# Shaping a minibinder against GldD

A tyrosine lies exposed on a strand of GldD, a gliding motility protein from Formosa sp. Hel3_A1_48, flanked by a helix and a positively charged loop. Our 94-residue minibinder faces this site with its own strands. Every structure and change in binding here is computed, and none is measured in the lab.

The target: MICFCFACQQTNVPKPKAFLRLDYPKAKYQPLKTAMPFLFKKNKIATVETITKNNQLLGLNLNYNTLNATLYLTYNNLDNNLQTYLSEAKSITQKHAQMAREVSERSFENETTKTFGKLYELSGPVASQLQFYISDNKKHFLSGALYFKTRPNYDSILPAVDYVKNDILKLMESIHWRN

The starting binder, our first incumbent: MVLILDETITIEELREVLKKLPEIDFLVIYASNFTREELKEFLRLIERLKKKLEEKSDSDDDSDFDFKYDPDYDNDGDGDKGSFFLRYRRFRRQ

## The second strand and the loops

Does changing the binder's Y to W at position 30 and D to E at 62 do anything to binding? Yes, it greatly weakens predicted binding. Y30 rests against target A127 and R151 and hydrogen-bonds to the backbone of A127 and F148, while binder D62 meets target K53. Tryptophan is bulkier and lacks the hydroxyl, so it may fit poorly, but the variant has no reliable placement to inspect.

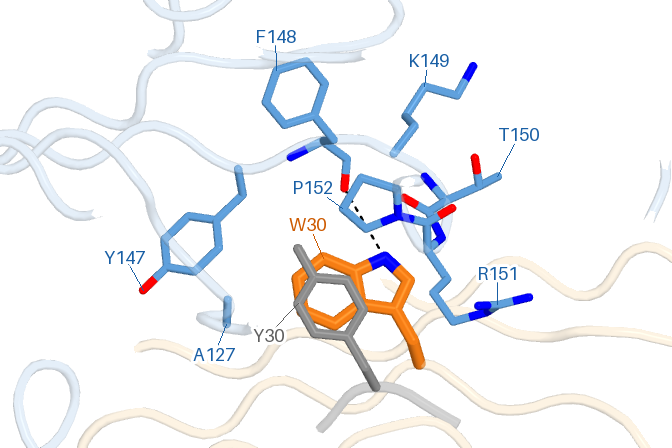
Y to W at position 30 near target A127, F148 and R151, with the old side chain gray, the new orange and the target's residues blue. Here and below, any dashes link polar atoms that lie close in one sampled model; the text goes by what most predictions agree on, which may be fewer bonds.

Would D to E at position 60, D to S at 61, Y to V at 73 and F to D at 91 make a weaker binder? Yes, a far weaker one is predicted, with its docking uncertain. The original aspartates only graze target K53, and Y73 touches target T150. F91 covers target I51, L58 and T74, a largely nonpolar patch that probably disfavors a charge.

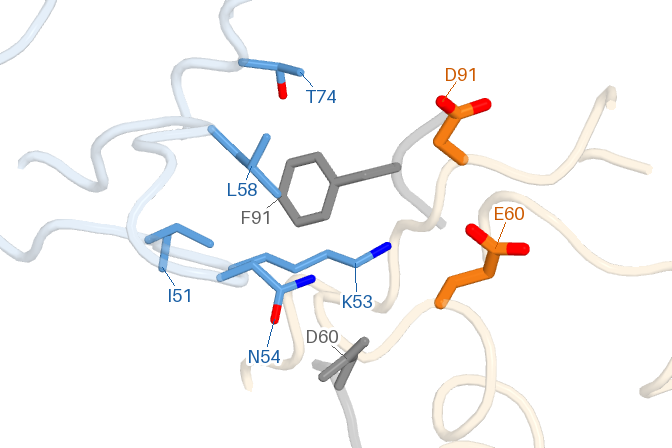
F to D at position 91 and D to E at 60, laid onto the incumbent's pose near target I51, K53 and L58.

Assume E to G at position 7 and Q to N at 94: is binding predicted to drop? No, it is predicted to rise, and this variant becomes the incumbent. Position 7 gives up a salt bridge to target R151, position 94 still brushes target N81 and Y85, and binder Y30 gains packing against target F148. Glycine might let the loop relax, but the contacts do not clearly explain the gain.

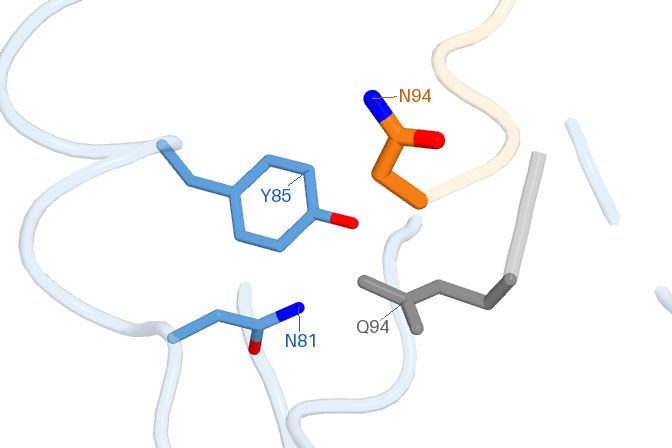
Q to N at position 94 beside target N81 and Y85.

## The aromatic face

What is the impact of F to L at both positions 85 and 91? Computed binding strength decreases sharply, leaving no trustworthy complex. Binder F85 lies against target Y72, Y147 and K149, and F91 against target I51, L58, G59 and T74. Leucine is also hydrophobic, so ring shape or size probably matters in at least one place.

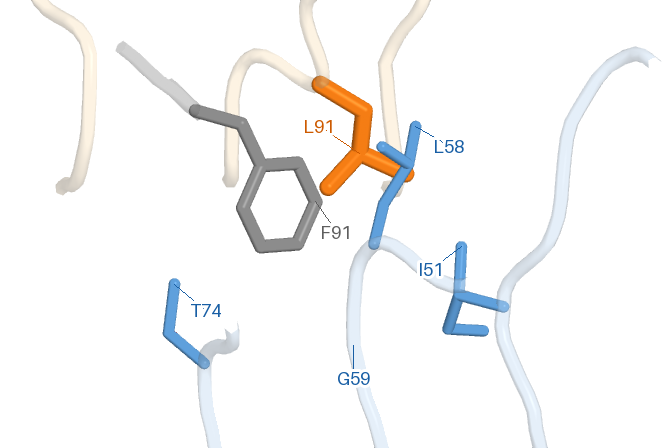
F to L at position 91 beside target I51, L58, G59 and T74.

How would you rate Y to N at position 30 with R to Y at 87? Very harmful, by prediction. Y87 keeps the arginine's partners, target Y72 and Y147. N30, however, loses steady contact with target A127, F148, T150 and R151, suggesting that asparagine is too short to reach them.

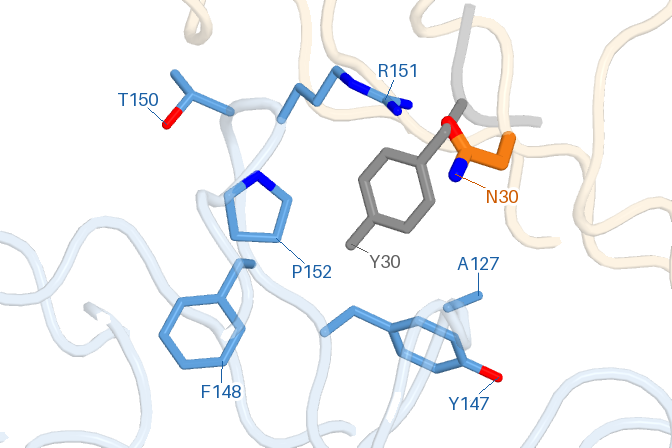
Y to N at position 30 near target A127, F148 and R151.

## The first strand and its partners

Do V to I at position 2 and D to M at 6 affect binding at all? Yes, they weaken modelled binding considerably. In the incumbent, V2 touches target K95 and D6 forms a salt bridge with target R151. Losing that charge pair could hurt, though the new contacts cannot be read with confidence.

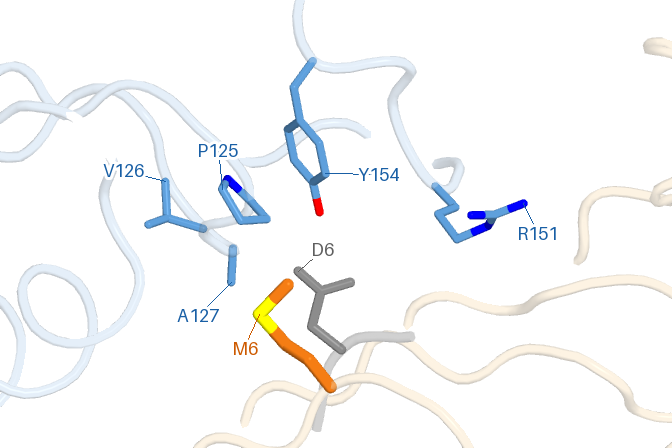
D to M at position 6 near target V126, A127 and R151.

Might V to D at position 2 and D to E at 6 give a weaker binder? Yes, much weaker in the prediction, with no dependable docking. Glutamate keeps the charge that pairs with target R151 but changes its reach. Aspartate could attract target K95, yet may replace valine's nonpolar packing poorly.

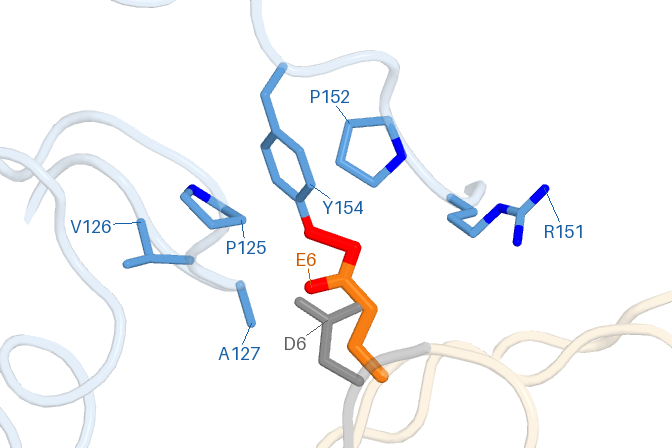
D to E at position 6 near target V126, A127 and R151.

Suppose we combine V to I at position 2, D to M at 6, S to E at 57 and R to Y at 87: does binding drop? No, it is predicted to rise, and all four mutations enter the incumbent. I2 reaches S91 and I92 as well as K95 on the target helix. M6 trades the salt bridge for nonpolar contact with target V126 and A127. Where serine only grazes target K53, E57 makes a backbone hydrogen bond, and Y87 sets a ring against target Y72 and Y147. Binder F26 also gains contact with target Y147, and S32 a hydrogen bond to target R151.

The mutations at 2 and 6 fare badly as a pair, so their value apparently depends on their company. No single mutation can claim the gain.

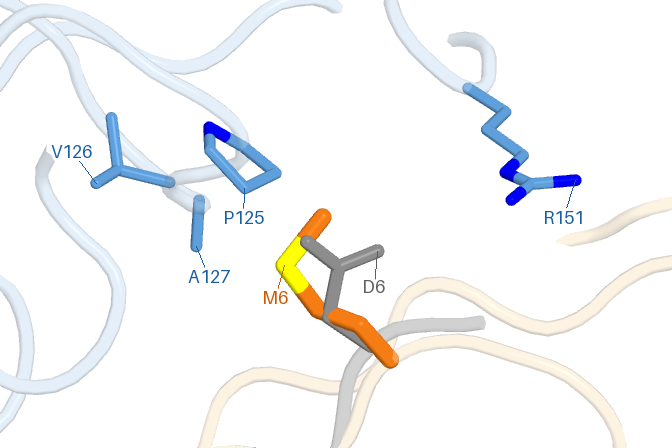
D to M at position 6 beside target P125, V126, A127 and R151.

## The sheet and the C-terminal loop

What follows from I to A at position 4, F to L at 26, F to M at 91 and R to D at 92? Predicted binding strength falls steeply, and the binder shifts. I4 lies against target K95 and H96, whereas alanine scarcely reaches H96. Of their former target partners, L26 keeps only I92 and M91 only L58. Binder D92 loses arginine's packing on target Y85 and its salt bridge to E88, which aspartate would be expected to repel.

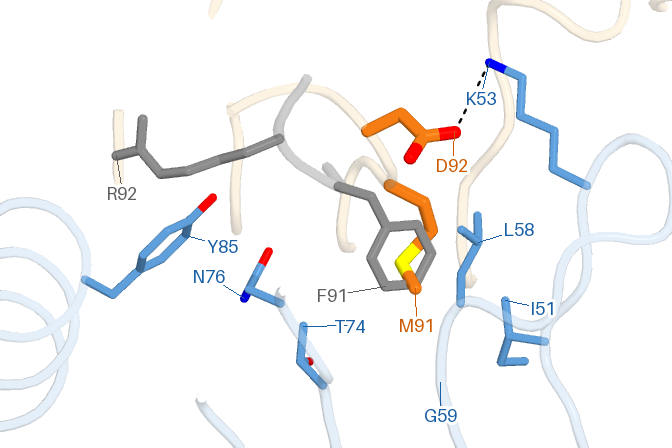
F to M at position 91 and R to D at 92 near target I51, L58 and Y85.

How should we judge D to N at position 66, K to R at 68, F to I at 85 and R to H at 89? Most likely very harmful, as no convincing complex is predicted. Binder D66 hydrogen-bonds to target Y72 and pairs with K149, which binder K68 and F85 also touch. R89 pairs with target E88. These mutations look mild, but plausibly cost both charge pairing and aromatic packing.

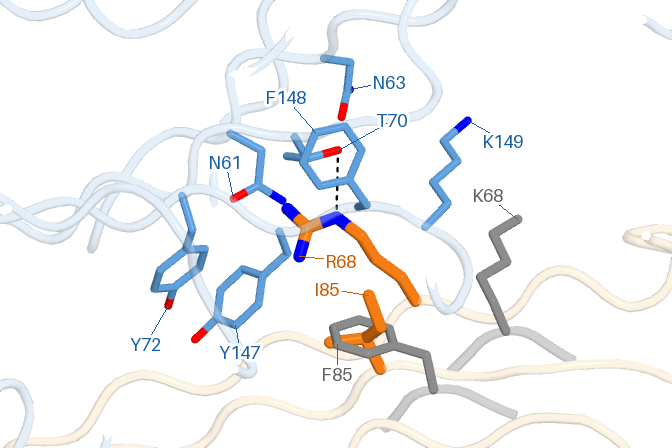
F to I at position 85 and K to R at 68 near target Y72, Y147 and K149.

Does anything happen with F to Y at positions 85 and 91, Y to L at 87 and N to D at 94? Yes, predicted binding weakens greatly. The new tyrosine at 85 hydrogen-bonds to target Y72, and positions 87 and 91 keep their partners. But D94 loses the hydrogen bonds that N94 now makes to target Y85 and the N77 backbone. The binder also shifts, pulling F26 off target I92 and costing Y30 its packing on target Y147 and F148.

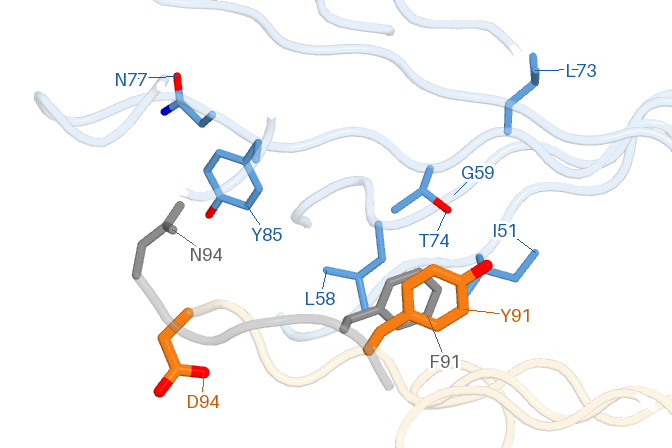
F to Y at position 91 and N to D at 94 near target L58, N77 and Y85.

## Around binder positions 30 and 87

Would I to W at position 2, Y to H at 30, Y to L at 87 and N to Y at 94 leave a weaker binder? Yes, far weaker as modelled, and displaced. H30 retains the hydrogen bond to the target's F148 backbone but loses tyrosine's broad packing, hinting that the bond alone is insufficient. Y94 swaps hydrogen bonds for packing on target T84 and Y85. W2 still meets the target helix, while binder F26 slips off its I92 and H96.

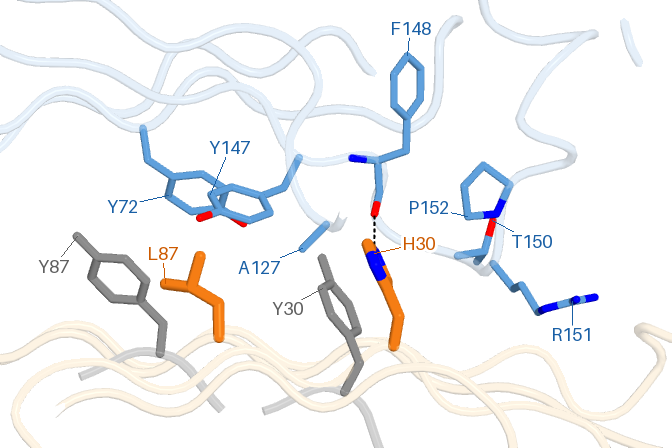
Y to H at position 30 and Y to L at 87 near target Y72, Y147 and F148.

Assume L to I at position 3 and Y to N at 30: is binding expected to drop? Yes, drastically, with no reliable placement. L3 has no lasting target contact, whereas Y30 nestles among target A127, Y147, F148, T150, R151 and P152. Losing the ring is the likelier cause, although position 3 could affect the fold.

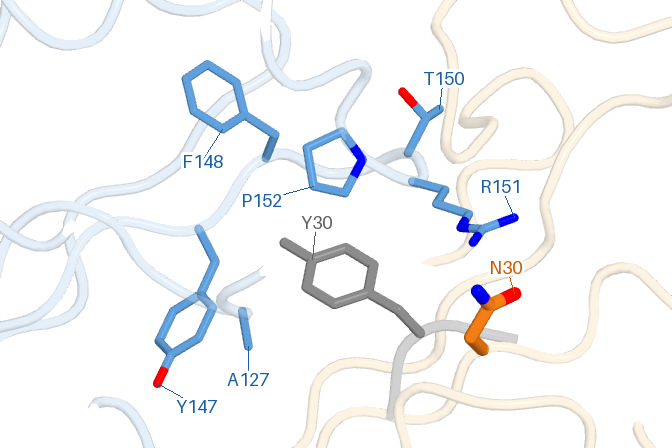
Y to N at position 30, laid onto the incumbent's pose near target A127, F148 and P152.

What is the effect of Y to N at position 30 with D to Y at 66? Computed binding strength decreases greatly, and the docking is unresolved. Besides shortening position 30, this variant removes the carboxylate that engages target Y72 and K149. A neutral ring cannot supply that salt bridge, so both mutations may contribute.

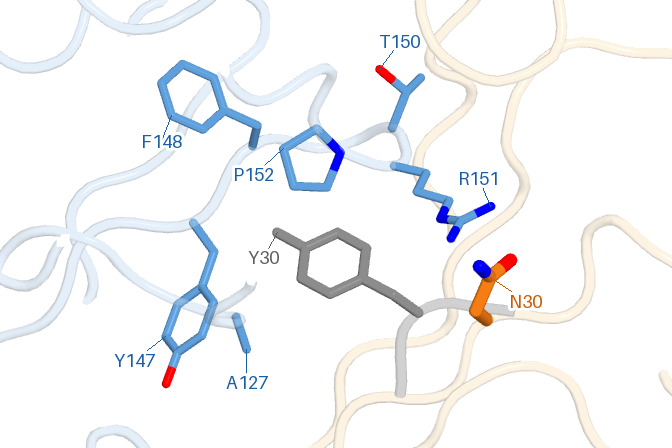
Y to N at position 30, overlaid on the incumbent's pose near target Y147, T150 and R151.

How does Y to N at position 30 rate alongside F to Y at 65? Very harmful to predicted binding, again without a credible complex. Binder F65 makes no steady target contact. Suspicion falls on losing Y30's fit around target F148, a loss shared by several poor variants though never tested alone.

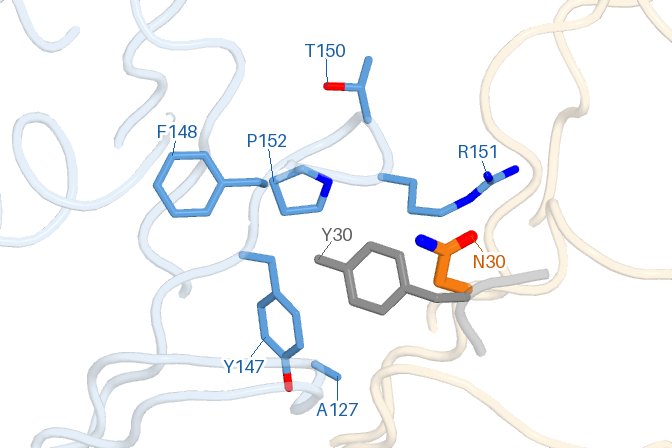
Y to N at position 30 near target F148, T150 and R151.

Do Y to L at position 87 and F to Y at 91 change binding? Yes, they are predicted to weaken it greatly. L87 still touches target Y72 and Y147, and Y91 keeps target I51, L58 and T74 while losing G59. Binder D64 loses a hydrogen bond to target N61, and binder K68 gains one to target N68. Such modest differences do not explain so large a decline.

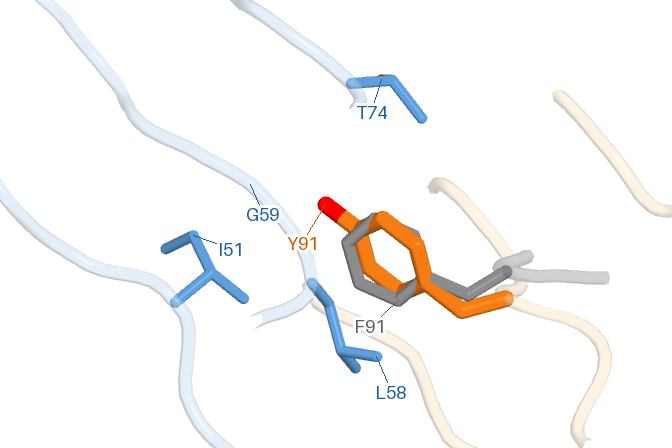
F to Y at position 91 beside target I51, L58, G59 and T74.

## The whole interface

The best design, predicted to bind far better than the start, carries V to I at position 2, D to M at 6, E to G at 7, S to E at 57, R to Y at 87 and Q to N at 94.

Its sequence: MILILMGTITIEELREVLKKLPEIDFLVIYASNFTREELKEFLRLIERLKKKLEEKEDSDDDSDFDFKYDPDYDNDGDGDKGSFFLYYRRFRRN

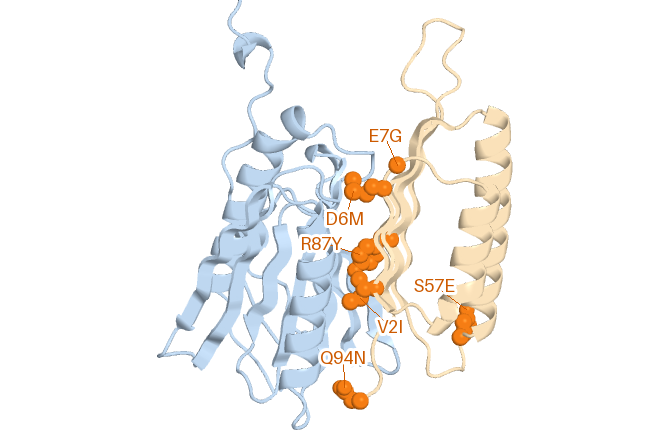
The final complex, with the target pale blue, the binder pale orange and side chains that differ from the start as orange spheres.

So what does GldD want? The predictions favor an aromatic face: binder Y30 packed around target F148 and bonded to its backbone, F85 and Y87 on target Y72 and Y147, F26 between target Y147 and the helix, and F91 on target I51 and L58. In the best combination, nonpolar I2 and I4 line the target helix, and M6 covers target V126 and A127.

Around that face, they favor complementary polar groups: acidic D66 for target K149, basic R89 and R92 for target E88, and N94's amide for target N77 and Y85. Because the mutations always come in groups, each preference is an inference. Still, the predictions argue against replacing Y30 or F91, trading interface rings for aliphatic side chains, or removing the charges that face target K149 and E88.